The target was a bacterial DNA-binding transcriptional regulator of the XRE family.

Target sequence: MAVSYNKLWKLLIDRNMNKTQLCEKAKISTNAMARLGRNEDVRVEVLTKICVELGCTMDEIMEIIPNQ

Starting antibody Fv, numbered sequentially along each chain: VH: EVQLQQSGPELVKPGASVKMSCKASGYSLFKSVLHWVKQKPGQGLEWIGYILIFIDQAKYNEKFKGKATLTSDKSSSTAYMELSSLTSEDSAVYYCARGSYMQYWGQGTLVTVSA VL: DIVMTQSPATLSVTPGDRVSLSCRASQSIGNSLHWYRQKSHESPRLLIKYATKLESGIPSRFSGSGSGSDFTLSINSVEPEDVGVYYCQNQYDTPWTFGSGTKLEIK

Computed backbone of the complex, before any changes:
Amino acid sequence: MAVSYNKLWKLLIDRNMNKTQLCEKAKISTNAMARLGRNEDVRVEVLTKICVELGCTMDEIMEIIPNQ
Amino acid sequence: EVQLQQSGPELVKPGASVKMSCKASGYSLFKSVLHWVKQKPGQGLEWIGYILIFIDQAKYNEKFKGKATLTSDKSSSTAYMELSSLTSEDSAVYYCARGSYMQYWGQGTLVTVSA
Amino acid sequence: DIVMTQSPATLSVTPGDRVSLSCRASQSIGNSLHWYRQKSHESPRLLIKYATKLESGIPSRFSGSGSGSDFTLSINSVEPEDVGVYYCQNQYDTPWTFGSGTKLEIK
Repeated sequence: MAVSYNKLWKLLIDRNMNKTQLCEKAKISTNAMARLGRNEDVRVEVLTKICVELGCTMDEIMEIIPNQ
Repeated sequence: EVQLQQSGPELVKPGASVKMSCKASGYSLFKSVLHWVKQKPGQGLEWIGYILIFIDQAKYNEKFKGKATLTSDKSSSTAYMELSSLTSEDSAVYYCARGSYMQYWGQGTLVTVSA
Repeated sequence: DIVMTQSPATLSVTPGDRVSLSCRASQSIGNSLHWYRQKSHESPRLLIKYATKLESGIPSRFSGSGSGSDFTLSINSVEPEDVGVYYCQNQYDTPWTFGSGTKLEIK
């Protein structure tokens, strides 16, 4: 199983928001943002903070890539 | 076809509170963003806030803080809005809408505040 | 709060006309703009998301354009069923405000 956050980056473009602004608004660390950028695991709390700030669901910011 | 079903009309007195519900028929709202919107008769739309049911967290239009309280019941996948300290200015239709950009709307709940 | 200004307030047209409805934000909101139509005695319906993206099931005569602070909803050839009030909404920053609406009527 692998994770992808490509949906999040597309959503930020639609919202005219950069990663720095998201960190500030959602109160997530730059280290957590860097992990998101590398498609690495983050605490679920990081994802829920983003969802609350953007008014969206987990399915709209991430997806699980099955091993093929 | 999934539809949002809102609770029926309410006739209430000034100073009272009212609690209305929003539920999807045959569909769980657990993974949904649920918005609430006010529309006074003959007037436009006013965004109240949203609730993320899966984490039971809400975000409000500051204008409605203290007036509206958004809650949910995860087990029944039902969202609620309570309006407190009602005045005639609260007489309106209140809609729930599902999705991040409000793709699906309920039929509305009419609230009439009358002395 | 971001103010969404719609014009005209009312637009009376003949079927087949091309129409344009204006929405202006009080600050730049990028593409974070949605359009809804509300027919009489009905709930609003999403038409256009993120300024230009047509929602599934909406006729292709509807289109959206603009970015930043100036946005337009266009109907290429108005049909009688298009009567209603059209609202724009910002989704850039909370509160996610709506415009005051444009009422589209058939002459």

All structures were modeled, and all binding outcomes were predictions rather than measurements.

In the first step, heavy-chain V33G with light-chain Y50Q yielded a far looser predicted binder. Val33 had rested against target Gly55 and Cys56, while Tyr50 had lain against target Asp14 and hydrogen-bonded to Arg15. The variant had no reliable pose, so the cost of losing either side chain could only be inferred.

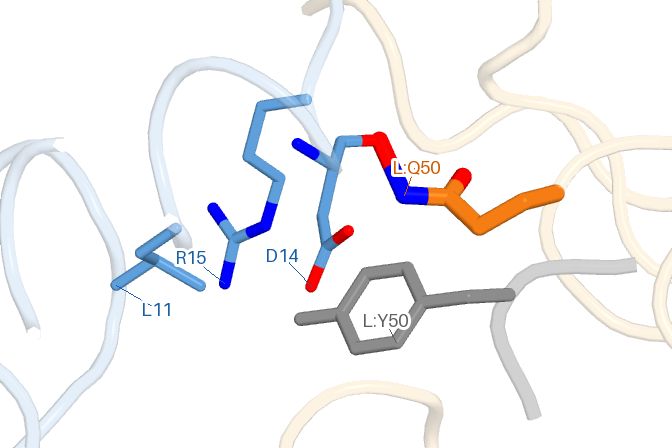
Light-chain Y50Q, with the old side chain in gray, the new in orange, and target Leu11, Asp14 and Arg15 in blue. Here and below, any dashes link polar atoms that lie close in one sampled model; the text follows the consensus of the predictions, so the two can differ.

Applied to the parent sequence, light-chain Q91D and Y92N disfavored modeled binding. Asp91 added a salt bridge to target Arg15, and Asn92 traded tyrosine's packing against Asn16 for a hydrogen bond to the Arg15 backbone. However, light-chain Trp96 left target Leu54, and light-chain Asp93 came near the like-charged target Glu53, possibly outweighing those gains.

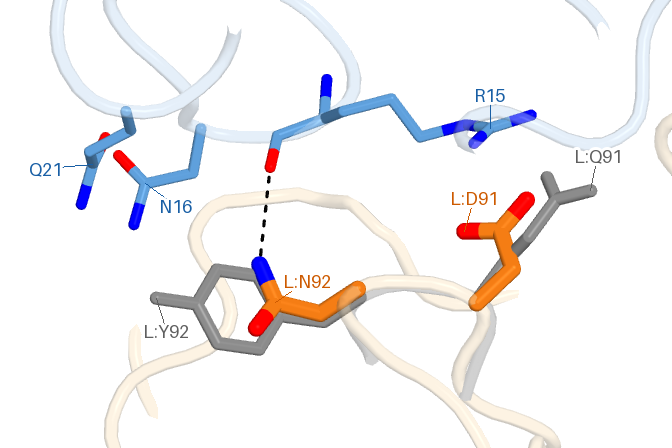
Light-chain Q91D and Y92N with target Arg15, Asn16 and Gln21.

Tried light-chain N31K, Q91Y and Y92D; binding dropped, per model. Asn31 had only grazed target Asp14, whereas Gln91 and Tyr92 had packed against Arg15 and Asn16, respectively. No dependable complex emerged to explain the drop.

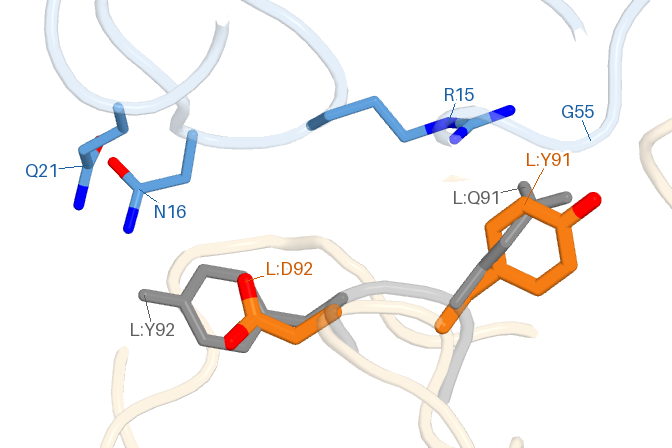
Light-chain Q91Y and Y92D with target Arg15, Asn16, Gln21 and Gly55.

Heavy-chain Y50H with light-chain Y50I yielded a binder predicted to be about equivalent to the parent sequence, which was retained. His50 kept the hydrogen bond to the target Val52 backbone but lost that to Gly55. Ile50 still met target Asp14 but could not hydrogen-bond to Arg15. New contacts, including a backbone hydrogen bond between light-chain Asn31 and target Asp14, may have compensated.

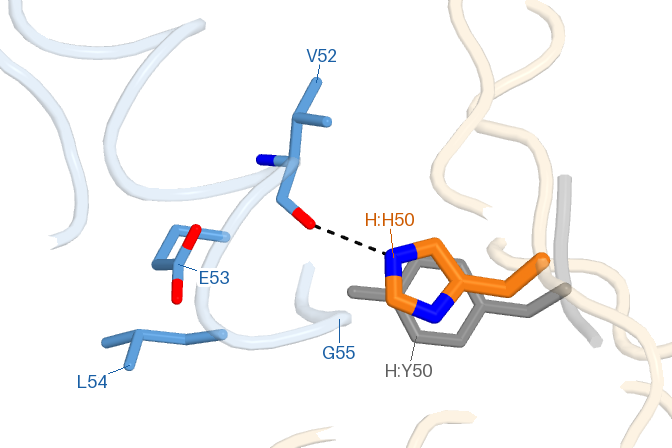
Heavy-chain Y50H with target Val52 through Gly55.

Applied to the parent sequence, heavy-chain K59D and light-chain G30R strongly disfavored predicted binding. Lys59 had formed a salt bridge with target Glu53, and Gly30 had skimmed target Asn16. The variant could not be placed with confidence, though an acid facing Glu53 would plausibly be repelled.

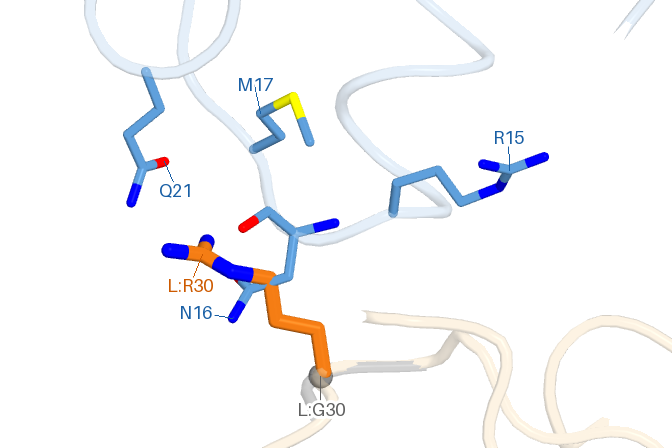
Light-chain G30R, overlaid on the parent's pose, with target Arg15, Asn16, Met17 and Gln21.

Tried heavy-chain I55N and K59M; modeled binding dropped sharply. The mutations removed the hydrophobic side chain lying against target Thr48 and the charge paired with target Glu53. No trustworthy pose resulted, and either loss could have been responsible.

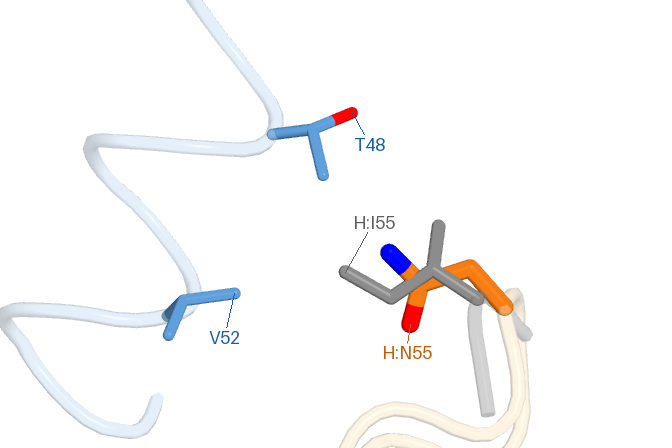
Heavy-chain I55N with target Thr48 and Val52.

Light-chain S32Y and W96H yielded a much looser binder in the prediction. Ser32 had hydrogen-bonded to the target Asp14 backbone, and Trp96 had leaned on Leu54. Crowding by the larger Tyr32 was one possible cause, but the bound arrangement was too uncertain to tell.

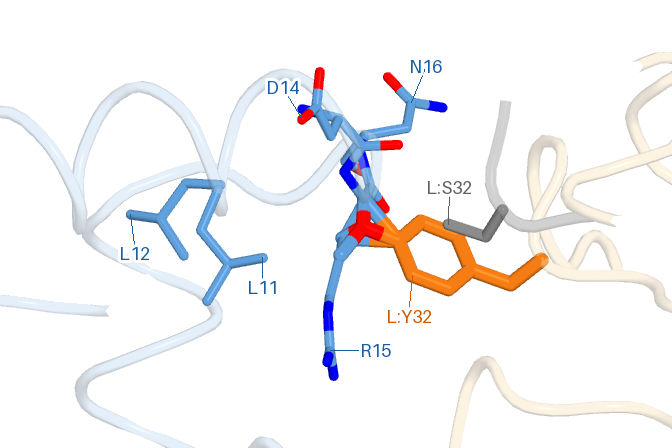
Light-chain S32Y with target Leu11, Asp14, Arg15 and Asn16.

Applied together, heavy-chain Y50T and light-chain Y50G disfavored computed binding and left no convincing pose. The heavy-chain tyrosine had hydrogen-bonded to the target backbone at Val52 and Gly55, and the light-chain one had engaged Asp14 and Arg15. Since histidine and isoleucine had been tolerated there, these smaller replacements may have left too little packing surface.

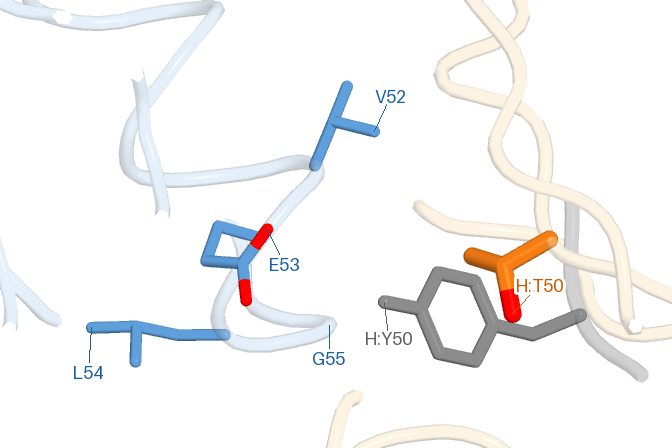
Heavy-chain Y50T with target Val52 through Gly55.

Tried heavy-chain F30Y and light-chain S32A; binding rose, per model, and the variant became the parent sequence. Neither aromatic residue at position 30 touched the target consistently. Ala32 gave up serine's hydrogen bond to the target Asp14 backbone and packed against Arg15, which also gained a hydrogen bond with light-chain Gln91. A methyl group may have suited arginine's aliphatic stem, although its effect was not isolated.

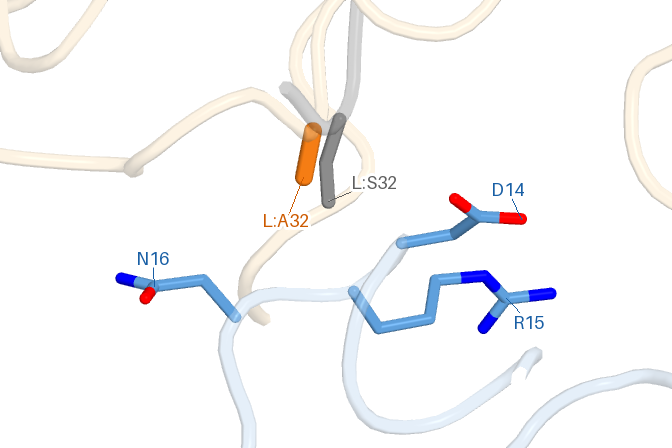
Light-chain S32A with target Asp14, Arg15 and Asn16.

Light-chain Q91F, Y92S and W96Y yielded a tighter predicted binder and were carried forward. Phe91 lost glutamine's hydrogen bond but stayed against target Arg15. Ser92 bonded to the Arg15 backbone and Tyr96 to its side chain, replacing packing against target Asn16 and Leu54. Heavy-chain Tyr50 gained contacts with target Val52 and the Glu53 backbone, while light-chain Lys53 lost its salt bridge to target Asp14. Surrounding Arg15 with an aromatic ring and hydroxyl groups probably helped.

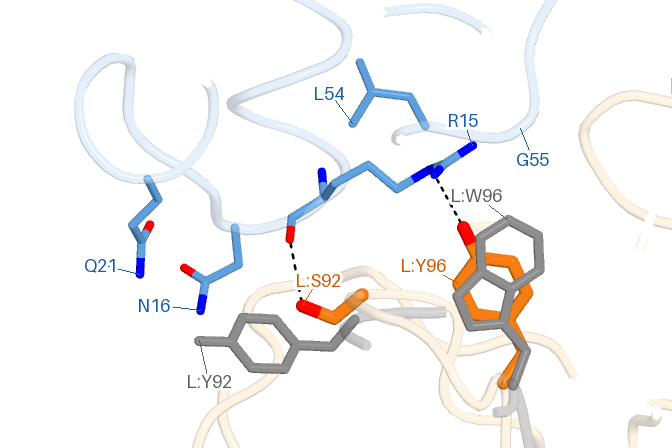
Light-chain Y92S and W96Y with target Arg15, Asn16, Leu54 and Gly55.

Applied to the new parent sequence, light-chain Y50H, F91Y and Y96F disfavored predicted binding. His50 and Tyr91 preserved packing against target Asp14 and Arg15, respectively. However, the hydrogen bonds from positions 50 and 96 to Arg15 disappeared, suggesting that those tyrosine hydroxyls mattered in this setting.

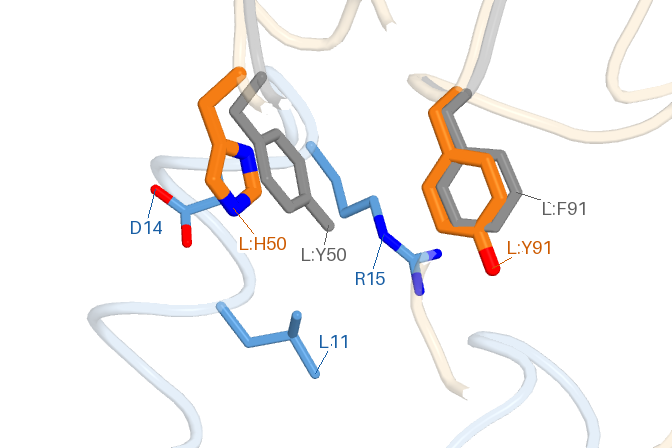
Light-chain Y50H and F91Y with target Leu11, Asp14 and Arg15.

Tried light-chain S92Y and D93S; computed binding fell steeply. Tyr92 lay against target Arg15 and Asn16 but lacked serine's hydrogen bond to the backbone, and Ser93 lost the salt bridge to target Lys25. Heavy-chain Tyr50 also stopped packing against target Val52. Removing an acid from beside target Glu53 apparently did not offset these losses.

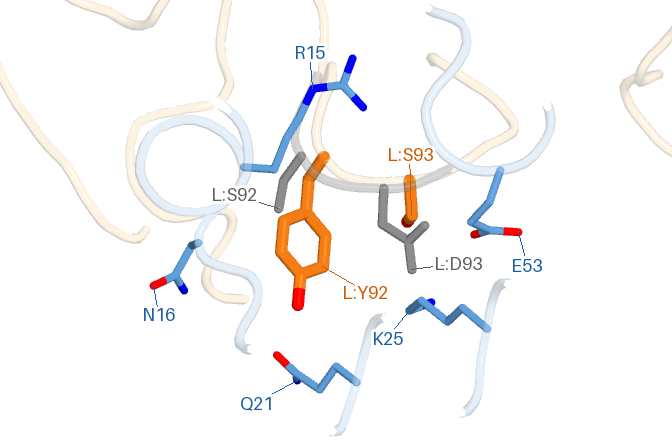
Light-chain S92Y and D93S with target Arg15, Asn16, Lys25 and Glu53.

Light-chain A32S, F91H and S92Y yielded a far looser modeled binder. Ser32 hydrogen-bonded to the target backbone at Asp14 and Arg15, and His91 bonded to Arg15 through its own backbone. Yet Arg15 lost its hydrogen bonds with light-chain positions 50 and 92, and heavy-chain Tyr50 again lost packing against target Val52. The new polar contacts seemed poor substitutes for the old.

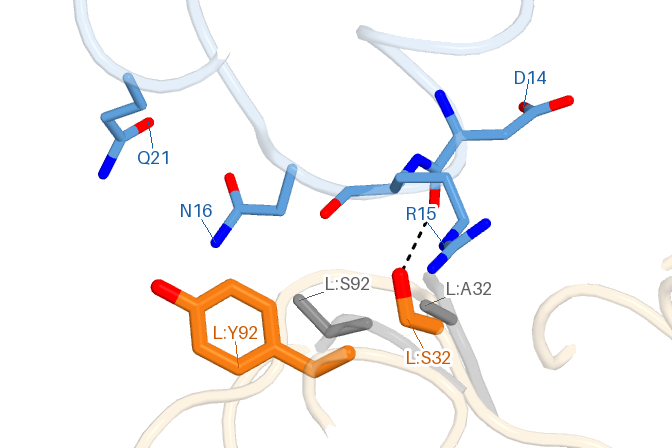
Light-chain A32S and S92Y with target Asp14, Arg15 and Asn16.

Applied to the parent sequence, light-chain N31K and K53R favored predicted binding, and both were kept. Lys31, like the asparagine before it, only brushed target Asp14. Arg53 restored the salt bridge to Asp14 that Lys53 had stopped making. Arginine's longer reach was a likely explanation, though the added charge of Lys31 could also have contributed.

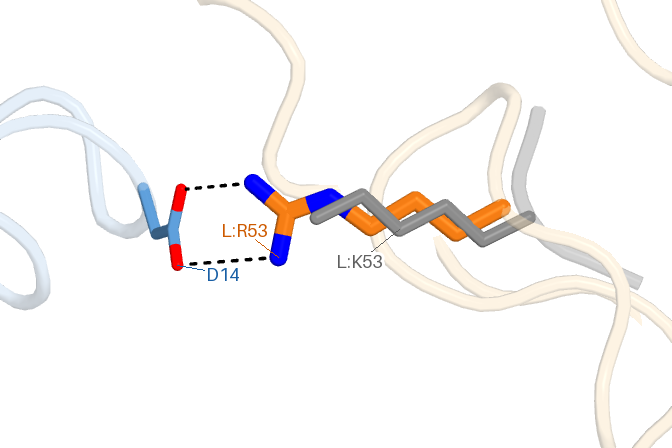
Light-chain K53R with target Asp14.

Tried heavy-chain L52F with light-chain S28D and Y96P; binding dropped heavily, per model. Phe52 extended beyond target Cys51 and Val52 onto Gly55 and Cys56. It may have displaced its neighbors, since heavy-chain Val33 lost target Gly55 and Cys56, and heavy-chain Phe54 lost Cys51. Pro96 forfeited the hydrogen bond to target Arg15. New contacts, including one from the Asp28 backbone to target Asn16, did not make up the difference.

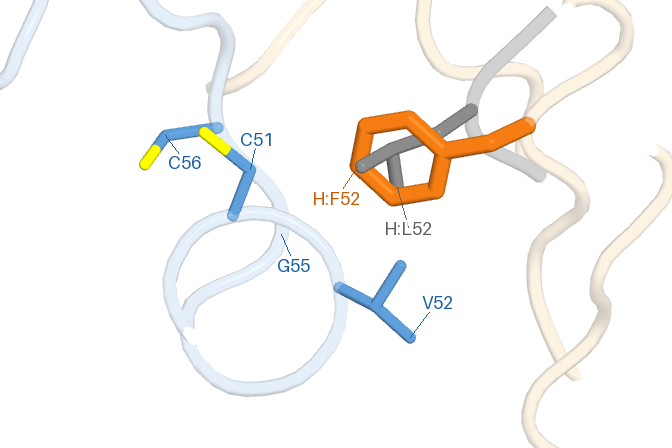
Heavy-chain L52F with target Cys51, Val52, Gly55 and Cys56.

Heavy-chain Q57A with light-chain D93T yielded a binder predicted to be roughly equal to the parent sequence, and neither mutation was adopted. Ala57 kept little of glutamine's contact with target Val52. Thr93 lost both the salt bridge to target Lys25 and the like-charge encounter with Glu53, effects that may have canceled.

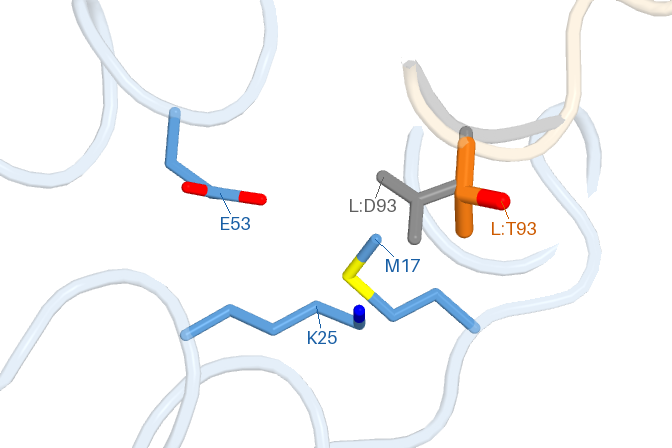
Light-chain D93T with target Met17, Lys25 and Glu53.

The best design carried heavy-chain F30Y and light-chain N31K, S32A, K53R, Q91F, Y92S and W96Y. It was predicted to bind far better than the starting antibody, with a confidently modeled interface.

Final sequence: VH: EVQLQQSGPELVKPGASVKMSCKASGYSLYKSVLHWVKQKPGQGLEWIGYILIFIDQAKYNEKFKGKATLTSDKSSSTAYMELSSLTSEDSAVYYCARGSYMQYWGQGTLVTVSA VL: DIVMTQSPATLSVTPGDRVSLSCRASQSIGKALHWYRQKSHESPRLLIKYATRLESGIPSRFSGSGSGSDFTLSINSVEPEDVGVYYCQNFSDTPYTFGSGTKLEIK

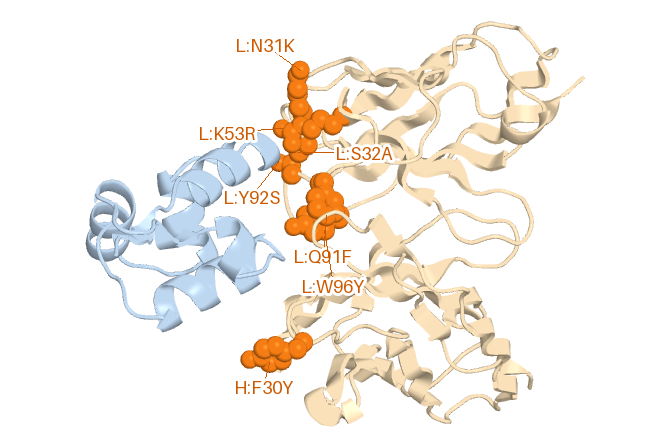
The final complex, with the target in pale blue, the binder in pale orange and the mutated side chains as orange spheres.

Overall, the predictions favored a light chain that surrounded target Arg15: a small nonpolar residue at 32, phenylalanine at 91, serine at 92 to reach the backbone, and hydrogen-bonding tyrosines at 50 and 96. They also favored a long basic side chain at 53, facing target Asp14. Light-chain Asp93 paired with target Lys25 but appeared replaceable by threonine.

On the heavy chain, the favored design kept hydrophobic Val33, Leu52, Phe54 and Ile55 over the target surface formed by Thr48, Cys51, Val52, Gly55, Cys56 and Met58. Heavy-chain Tyr50 hydrogen-bonded to the target backbone, while heavy-chain Lys59 supplied a positive charge for target Glu53 and heavy-chain Ser100 a hydroxyl for target Glu60.

Because mutations always came in groups, preferences at single positions remained inferences. With that caveat, the predictions favored avoiding glycine at heavy-chain 33, very small residues at position 50 of both chains, bulky rings at heavy-chain 52 or light-chain 32 and 92, loss of the charge at heavy-chain 59, and removal of the hydroxyls holding target Arg15.